# Substitutions in an antibody Fv directed at a BrnT family toxin

The target was a BrnT family toxin from Alphaproteobacteria: MEFEWDEAKDRANRAKHGIGFEEAARVFLAAHVTVAARPGPDGEARWKVLGPLKRGMIAAVIHTDRQGRIRIISARPAKRRERRIYYGTDSPGQT

The starting Fv, with heavy (HC) and light (LC) chains each numbered sequentially, was: VH: QVQLQESGPGLVKPSETLSLTCTVSGFSVSDYALHWVRQAPGKGLEWLGVIYYGGRTEYNTPFTSRLTISVDTSKNQFSLKLSSVTAADTAVYYCARSDHNYIAHWGQGTLVTVSS VL: EIVLTQSPDFQSVTPKEKVTITCRASQSLSLNLHWYQQKPDQSPKLLIKHISTLVSGIPSRFSGSGSGTDFTLTINSLEAEDAATYYCQQGYPPPWTFGQGTKLEIK

Predicted starting complex, target first:
């Protein structure tokens, strides 16, 4: 599994959320679930992955798939409903 | 190119331990979630367990007392040990790698028969 | 444990017909439902990930749909090579489970 990202977006994400994209990529190497994400520009499919980072914080990672690579778009701490979805204590929501 | 290959004895006696090794190429065992899945003859697929990045394991409920999945990073291999086997453990065993929460890469499978 | 129940267990089908296979989950899955094809004496092969995303190299006659607990795999205009057993799989945090399988045979 190969990852890519825009370096300026990575820096902005670290400044805003305290999460670098290299760390965010590790969510894909742990138990995680996928929920709905808004499409990107031009309708490009995007995915939201919920899973653990260091110290057990659940993150929400937005990505798209390009030519077999995972492009990380953003990463932030999961919201309360997203954490409940990850732990299986709330409905994941609708497609 | 990603490849996985199971190896180990095809015949195991009841009450003994079934031991299989998966040799992988095209990736490092330390960088991916790695699974064992089995299929009894004429039956469906049964997920046995996973070892995640960092060595944390999760096992399917019926196997929690009998199953061990481990990694040998120096040989780029991971393994399955299933103790106290019975005829019900006769199956084709697959090693596999997940990319997300689905399995895109499967080994060829190896038949293990539990018989006296 | 999340139980996946497929329907039908078996279907004998004529080439060029539309085939529909369903998978019902014991709880809501969001996008965490995937489909596999297994031909005799072969390893399973991923067809569709996240309900409806076709895997690269899979023919466009395959499609997936559904939401919540109810999911469908559709084969538009069946071909002889599509004779196989099909499985749904849920990818919520472990334990993962598969449906019991749906076997398609050609008439």
């Amino acid at each position: 599994m190969e990852f890519e990202w825009d370096e300026a977006k990575d820096r902005a994400n670290r400044a805003k959320h305290g999460i670098g994209f290299e760390e965010a990529a590790r969510v894909f190497l742990a138990a995680h679930v996928t929920v709905a994400a808004r499409p990107g520009p031009d309708g490009e499919a995007r995915w939201k992955v919920l899973g653990p980072l260091k110290r057990g914080m659940i993150a929400a990672v937005i990505h798209t798939d390009r030519q077999g690579r995972i492009r990380i778009i953003s990463a932030r701490p999961a919201k309360r409903r997203e954490r409940r979805i990850y732990y299986g204590t709330d409905s994941p929501g609708q497609t | 190119q990603v490849q996985l290959q199971e190896s180990g004895p095809g015949l195991v006696k009841p009450s003994e331990t079934l031991s299989l090794t998966c040799t992988v190429s095209g990736f490092s065992v330390s960088d991916y979630a790695l699974h064992w899945v089995r299929q009894a003859p004429g039956k469906g697929l049964e997920w046995l367990g996973v070892i995640y990045y960092g060595g944390r394991t999760e096992y399917n409920t019926p196997f929690t007392s009998r199953l061990t999945i481990s990694v040998d990073t120096s040989k780029n291999q991971f393994s399955l040990k299933l103790s106290s086997v019975t005829a019900a453990d006769t199956a084709v065993y697959y090693c596999a790698r997940s990319d997300h929460n689905y399995i895109a890469h499967w080994g060829q499978g190896t038949l293990v028969t539990v018989s006296s | 444990e999340i139980v996946l129940t497929q329907s039908p267990d078996f279907q004998s089908v004529t080439p060029k017909e539309k085939v529909t296979i369903t998978c019902r989950a014991s709880q809501s899955l969001s996008l965490n439902l995937h489909w596999y094809q297994q031909k005799p004496d072969q390893s399973p092969k991923l067809l569709i990930k996240h309900i409806s995303t076709l895997v690269s190299g899979i023919p466009s006659r395959f499609s997936g749909s559904g939401s919540g607990t109810d999911f469908t795999l559709t084969i538009n205009s069946l071909e002889a090579e599509d004779a196989a057993t099909y499985y749904c799989q849920q990818g919520y945090p472990p334990p993962w489970t598969f449906g019991q399988g749906t076997k398609l045979e050609i008439k």

All structures and effects described here were predicted, and none rests on a binding measurement.

## LC Leu29Tyr

With LC Leu29Tyr, predicted affinity fell sharply against the reference, meaning the best design so far, here the starting Fv. The leucine, in CDR-L1, had no consistent target contact, and the tyrosine design could not be placed reliably. Contacts did not explain the loss, although a bulkier ring may have disturbed the loop.

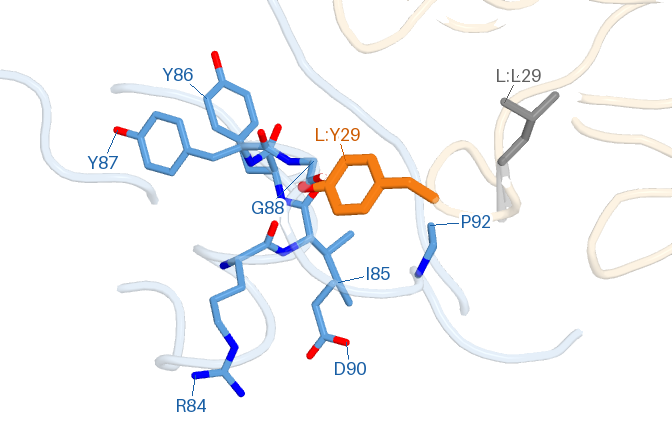
LC Leu29Tyr is overlaid on the reference pose, with the old side chain gray, the new one orange and target residues, including Ile85, Tyr86 and Asp90, blue. Only one of the repeated predictions is pictured each time, with dashes for its possible hydrogen bonds; the description keeps to bonds found in a majority of the models.

## LC Ser30Thr/Tyr92Lys

LC Ser30Thr/Tyr92Lys was expected to be a much weaker binder. LC Ser30 had only grazed target Thr34 and Val35, whereas LC Tyr92, in CDR-L3, lay against target Val33 and hydrogen-bonded to the Ile85 backbone. No dependable binding mode emerged. Trading the ring for a flexible, charged chain was a plausible cause, but the substitutions were not separated.

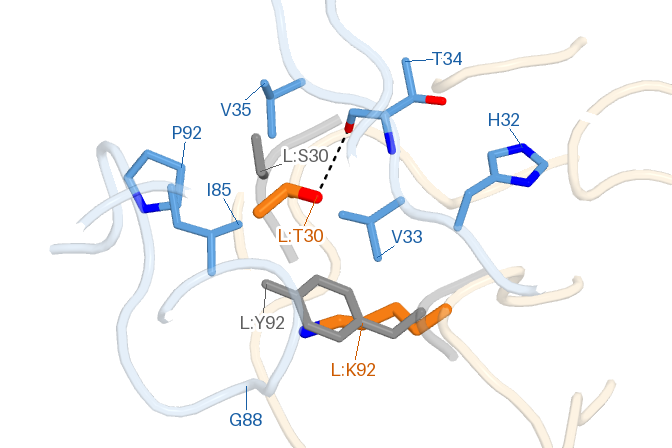
LC Ser30Thr/Tyr92Lys is shown with target Val33, Thr34, Val35 and Ile85.

## LC Ser30Tyr

With LC Ser30Tyr, predicted affinity rose sharply, and this design became the reference. Where serine had scarcely reached target Thr34 and Val35, tyrosine rested against Val35 and Ile85 and hydrogen-bonded to Asp90. The gain probably arose because the ring bridged nonpolar side chains from a target strand and helix while its hydroxyl reached a polar partner.

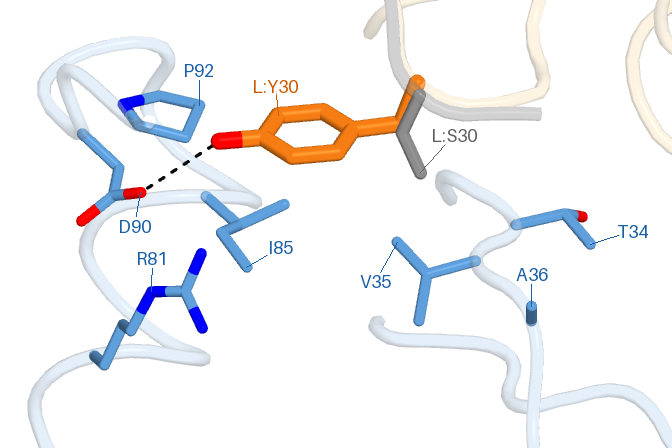
LC Ser30Tyr is shown with target Thr34, Val35, Ile85 and Asp90.

## HC Ala33Leu/LC Pro93Arg

Computed binding went up with HC Ala33Leu/LC Pro93Arg, and both were carried forward. In CDR-H1, leucine turned a marginal contact with target Leu29 into hydrophobic packing. In CDR-L3, proline had lain against target Ala31, Val33 and Tyr86; arginine instead met Gly88 and hydrogen-bonded to the backbone of Tyr86 and Tyr87. Exposed carbonyls at a helix end generally suit arginine.

HC Tyr53 also exchanged packing against target Arg26 for a backbone hydrogen bond with Leu29, and LC His50 gained a hydrogen bond to target Thr34. Neither substitution could be credited alone.

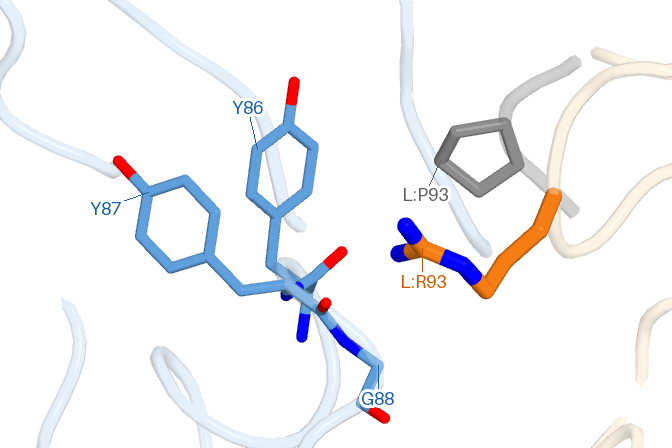
LC Pro93Arg is shown with target Tyr86, Tyr87 and Gly88, the earlier binder overlaid on the new pose.

## HC His100Ala

HC His100Ala decreased predicted affinity greatly. The CDR-H3 histidine had nestled against target Phe28 and His63, and the alanine design gave no trustworthy pose. A methyl group presumably could not fill the space occupied by the imidazole ring, which suggested that this position anchored the interface.

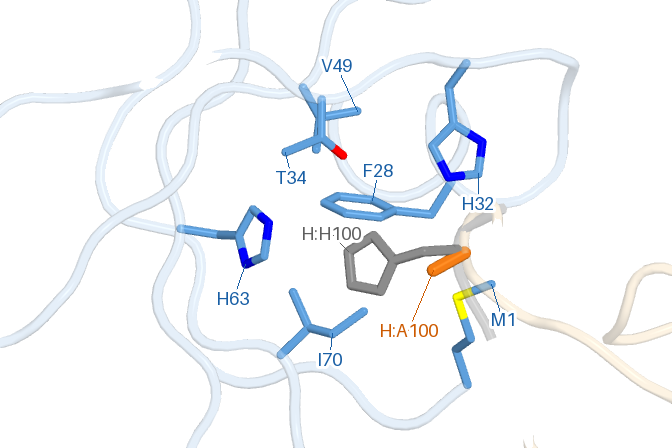
HC His100Ala is overlaid on the reference pose near target Phe28, His32 and His63.

## HC Glu58Lys/His100Ala

HC Glu58Lys/His100Ala underperformed in silico by a wide margin. Neither glutamate nor lysine at HC position 58 contacted the target consistently. Alanine lost the histidine's packing against target Phe28 and His63 and only brushed Met1 and His32. LC Asn32 also lost its packing against target Val33, and LC His50 its hydrogen bond to target Thr34. Given its effect alone, HC His100Ala probably sufficed to explain the result.

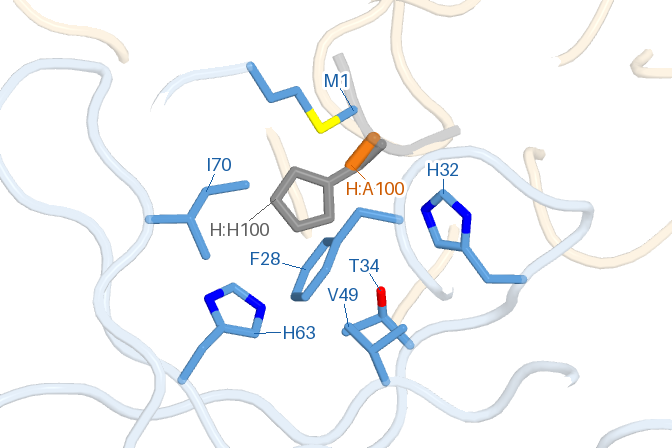
HC His100Ala is shown with target Met1, Phe28, His32 and His63.

## HC Asn101His

Predicted affinity fell with HC Asn101His. The asparagine had lain loosely beside target His32, Val33 and Thr34, while histidine packed against His32 and Val33 and hydrogen-bonded to their backbone. LC Leu31 gained a backbone hydrogen bond with target Thr34, but LC His50 lost its bond to that residue. Closer contact thus brought no benefit, for reasons the contacts left unclear.

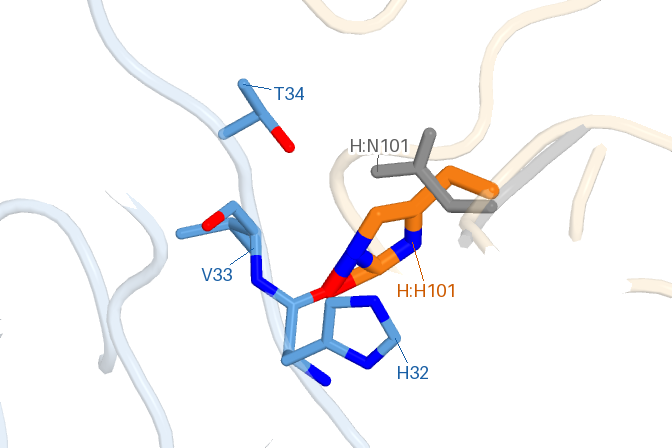
HC Asn101His is shown with target His32, Val33 and Thr34.

## HC His100Thr/LC Arg93Tyr

For HC His100Thr/LC Arg93Tyr, computed binding went down steeply. The design removed both the ring that met target Phe28 and His63 and the arginine that bonded to the backbone of target Tyr86 and Tyr87. Its placement was too uncertain to assign new contacts. Threonine, like alanine, may have been too small, although the LC substitution could also have contributed.

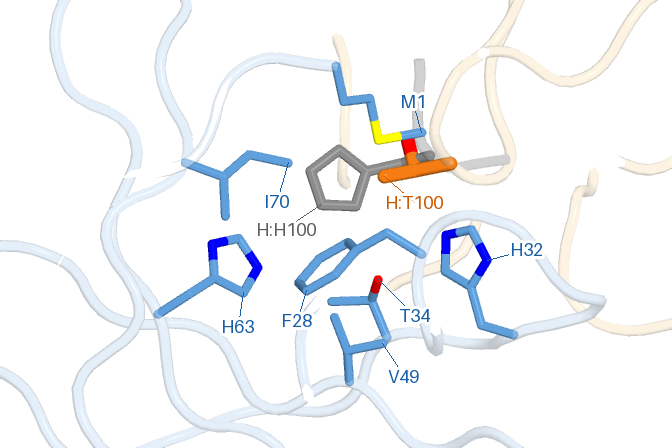
HC His100Thr is overlaid on the reference pose near target Phe28, His63 and Ile70.

## LC Tyr92Val

LC Tyr92Val was expected to be a weaker binder. Tyrosine had covered target Val33 and Ile85 and hydrogen-bonded to the Ile85 backbone, whereas valine hardly reached Val33. The hydrogen bonds from LC Tyr30 to target Asp90 and from HC Tyr53 to target Leu29 disappeared, as did LC Arg93 packing against target Gly88, although HC Tyr53 regained contact with target Arg26. The site appeared to need tyrosine's reach and perhaps its hydroxyl.

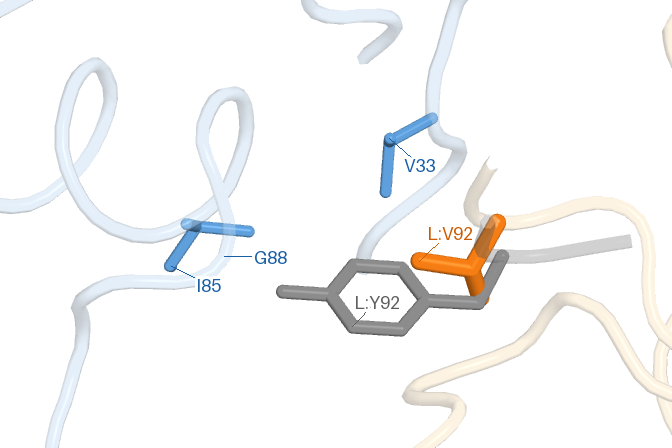
LC Tyr92Val is shown with target Val33, Ile85 and Gly88.

## HC Asp31Tyr/Tyr32Trp

HC Asp31Tyr/Tyr32Trp left predicted affinity essentially unchanged, and the reference was retained. At HC position 31, aspartate had skimmed target Met1 and Leu29, and tyrosine skimmed only Leu29. HC Trp32 preserved packing against target Met1 but lacked the hydrogen bond to its backbone. This part of CDR-H1 seemed to tolerate larger rings without profiting from them.

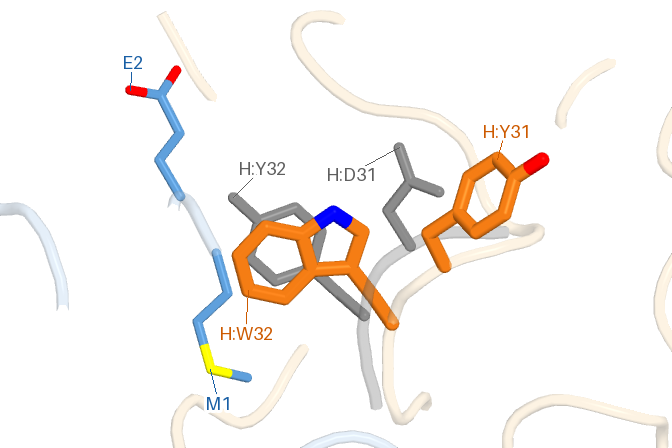
HC Asp31Tyr/Tyr32Trp is shown with target Met1 and Glu2.

## HC Arg56Lys/LC Gly91Ser

HC Arg56Lys/LC Gly91Ser outperformed the reference in silico and replaced it. Lysine lost the arginine's faint contact with target Ala31, while serine lightly touched target His32 and Val33, where glycine had brushed only His32.

The larger changes lay elsewhere. HC His100 gained hydrogen bonds to target His32 and His63, HC Asn101 settled against target His32, and LC Leu31 lost contact with target Trp47. Better seating of CDR-H3 may have produced the gain, but it could not be assigned to either substitution.

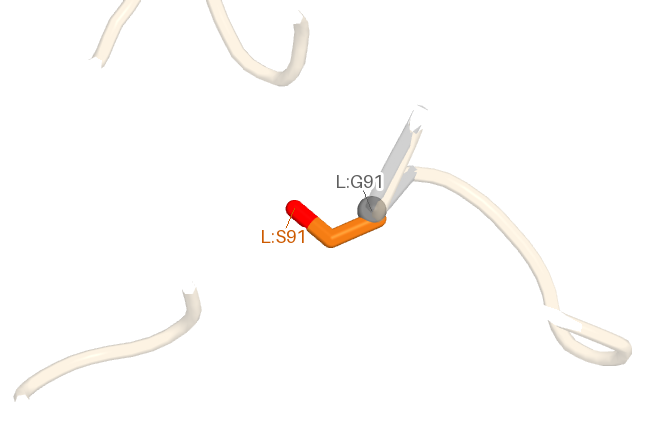
LC Gly91Ser is shown with no target residue near enough to be drawn.

## HC Leu33Arg

Predicted affinity decreased with HC Leu33Arg. Arginine kept the packing against target Leu29 and added a hydrogen bond to the Ala30 backbone. However, backbone hydrogen bonds were lost between HC Asp31 and target Met1 and between HC Tyr53 and target Leu29. A long, charged side chain probably fitted this nonpolar spot less well and shifted its neighbors.

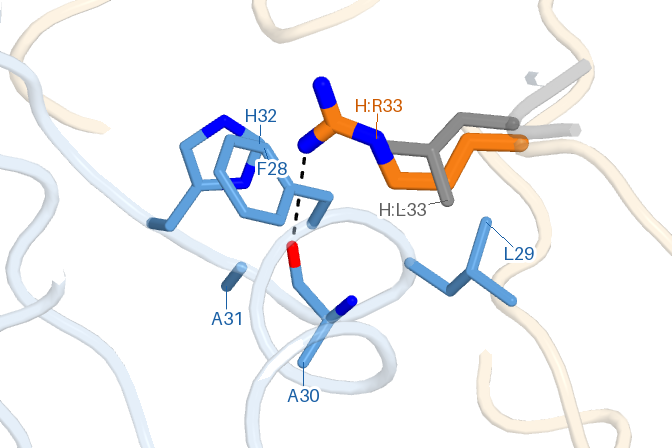
HC Leu33Arg is shown with target Leu29, Ala30 and His32.

## HC Leu33Phe/Asn101Gln

With HC Leu33Phe/Asn101Gln, computed binding went down. Phenylalanine extended the leucine's contact from target Leu29 to Ala30 and His32. Glutamine kept the asparagine's packing against target His32, added Val33, and hydrogen-bonded to Thr34 and the His32 backbone.

HC His100 gained packing against target Met1 and His32 but lost its hydrogen bond to His63. HC Tyr52 parted from target Ala30, and HC Tyr53 lost its backbone bond with target Leu29. One or both larger residues may have displaced more useful interactions than they added.

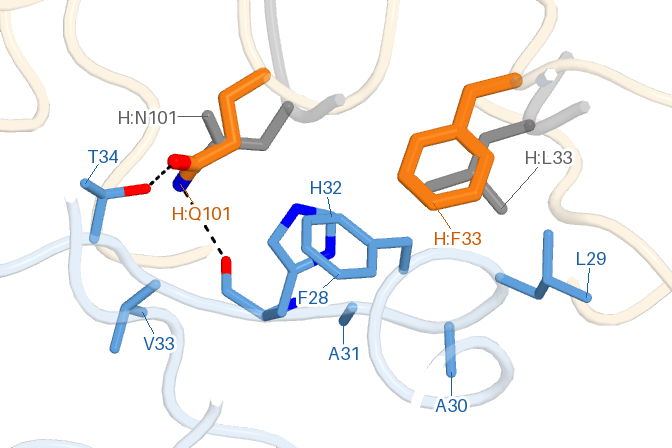
HC Leu33Phe/Asn101Gln is shown with target residues Phe28 through Thr34.

## HC Tyr32Trp/LC Tyr30Ser

HC Tyr32Trp/LC Tyr30Ser underperformed in silico. Tryptophan again met target Met1 without the backbone hydrogen bond. Serine bonded to the target Thr34 backbone and touched Pro92, but gave up the tyrosine's contacts with Val35, Ile85 and Asp90. LC Arg93 also lost its packing against target Gly88. The LC reversion was the likelier cause, since tyrosine there had helped on its own and HC Trp32 had appeared in a neutral design.

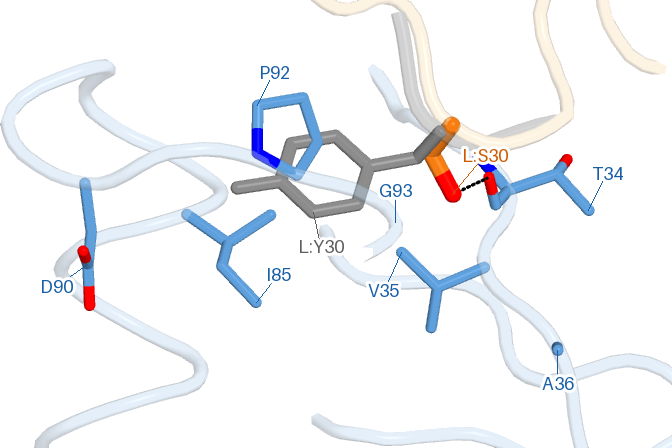
LC Tyr30Ser is shown with target Thr34, Val35, Ile85, Asp90 and Pro92.

## HC Tyr52Ile/LC Tyr92Val

The HC Tyr52Ile/LC Tyr92Val design was expected to bind more weakly. In CDR-H2, tyrosine had covered target Ala30 and Ala31, while isoleucine reached only Ala30. Valine retained target Val33 but lost Ile85. Hydrogen bonds from LC His50 to target Thr34 and from LC Arg93 to the target Tyr87 backbone also vanished. Because LC Tyr92Val had been unfavorable alone, the effect of the isoleucine remained uncertain.

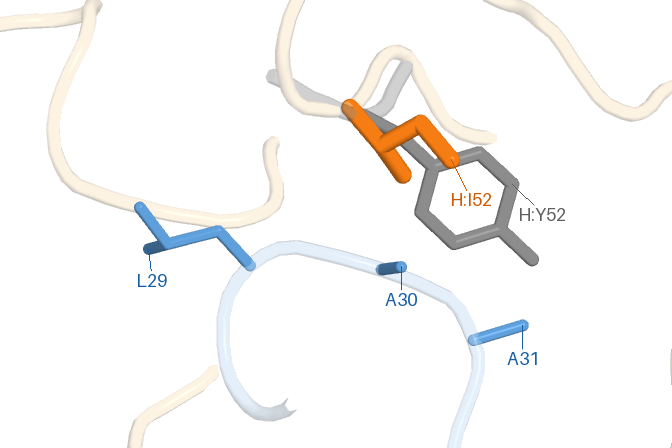
HC Tyr52Ile is shown with target Leu29, Ala30 and Ala31.

## HC Tyr32Ile/LC Arg93Trp

After HC Tyr32Ile/LC Arg93Trp, predicted affinity fell. Isoleucine lost the tyrosine's packing and hydrogen bond with target Met1 and merely grazed Leu29, and HC Asp31 lost its backbone bond with target Met1. Tryptophan lay against target Tyr87 and Gly88 but lacked the arginine's bonds to the Tyr86 and Tyr87 backbone. Either loss could have accounted for the decline.

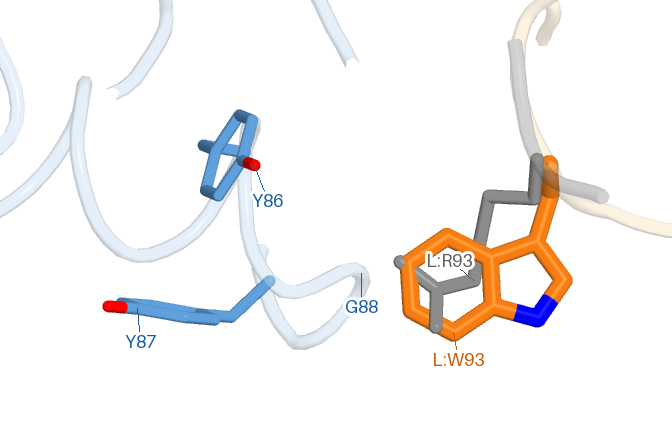
LC Arg93Trp is shown with target Tyr86, Tyr87 and Gly88.

## HC His100Phe/LC Tyr92Val

HC His100Phe/LC Tyr92Val decreased predicted affinity greatly. Phenylalanine contacted target Phe28, His32, Thr34, Val49 and His63, but lacked the histidine's hydrogen bonds to His32 and His63. Valine lost target Ile85 and only brushed His32 and Val33.

New contacts linked HC Asn101, LC Leu31 and LC Arg93 to target Thr34, Trp47 and Ile85, respectively. Against these, LC Lys49 lost its salt bridge with target Asp65, LC Leu31 its backbone bond with target Thr34, and LC Asn32 its packing against target Val33. The drop exceeded that for LC Tyr92Val alone on an earlier reference, suggesting that aromatic bulk could not replace histidine's polar ring.

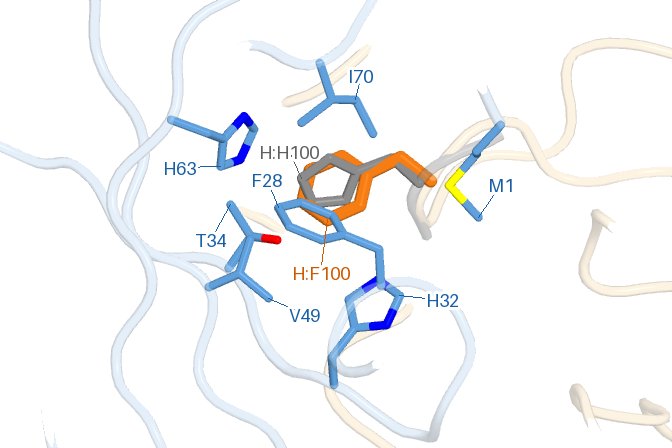
HC His100Phe is shown with target Phe28, His32, Thr34, Val49 and His63.

## HC Ala33Leu/Arg56Lys with LC Ser30Tyr/Gly91Ser/Pro93Arg

The best design overall carried these five substitutions. It had a confidently modelled interface and was expected to be a much stronger binder than the starting Fv.

Its sequence was: VH: QVQLQESGPGLVKPSETLSLTCTVSGFSVSDYLLHWVRQAPGKGLEWLGVIYYGGKTEYNTPFTSRLTISVDTSKNQFSLKLSSVTAADTAVYYCARSDHNYIAHWGQGTLVTVSS VL: EIVLTQSPDFQSVTPKEKVTITCRASQSLYLNLHWYQQKPDQSPKLLIKHISTLVSGIPSRFSGSGSGTDFTLTINSLEAEDAATYYCQQSYRPPWTFGQGTKLEIK

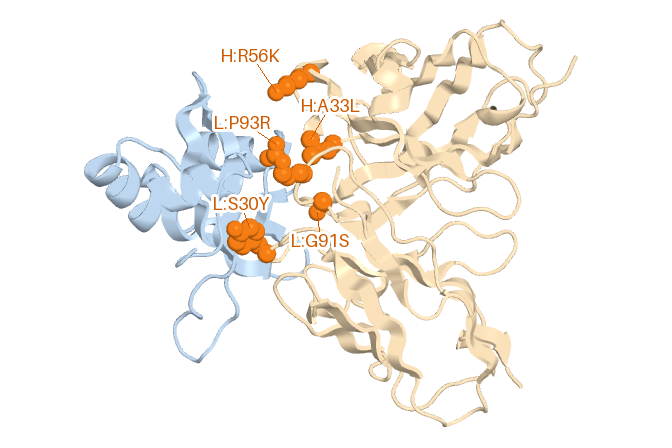
The whole final complex is shown with the target pale blue, the binder pale orange and side chains that differ from the start as orange spheres.

The predictions favored histidine at HC position 100, packed against target Phe28 and hydrogen-bonded to His32 and His63. They also favored tyrosines at LC positions 30 and 92, which linked target Val35 and Val33, respectively, to Ile85 while adding hydrogen bonds. With less direct support, they preferred leucine at HC position 33 against target Leu29, arginine at LC position 93 along the target Tyr86 and Tyr87 backbone, and an aromatic residue at HC position 32 beside target Met1. HC Tyr52 and Tyr53 covered target Leu29 to Ala31, while LC Leu31, Asn32 and His50 held target Thr34.

The predictions disfavored replacing HC His100, shortening either LC tyrosine, and putting tyrosine at LC position 29. Designs that enlarged HC Leu33 or HC Asn101 also had lower predicted affinity, as their added contacts came with the loss of existing hydrogen bonds.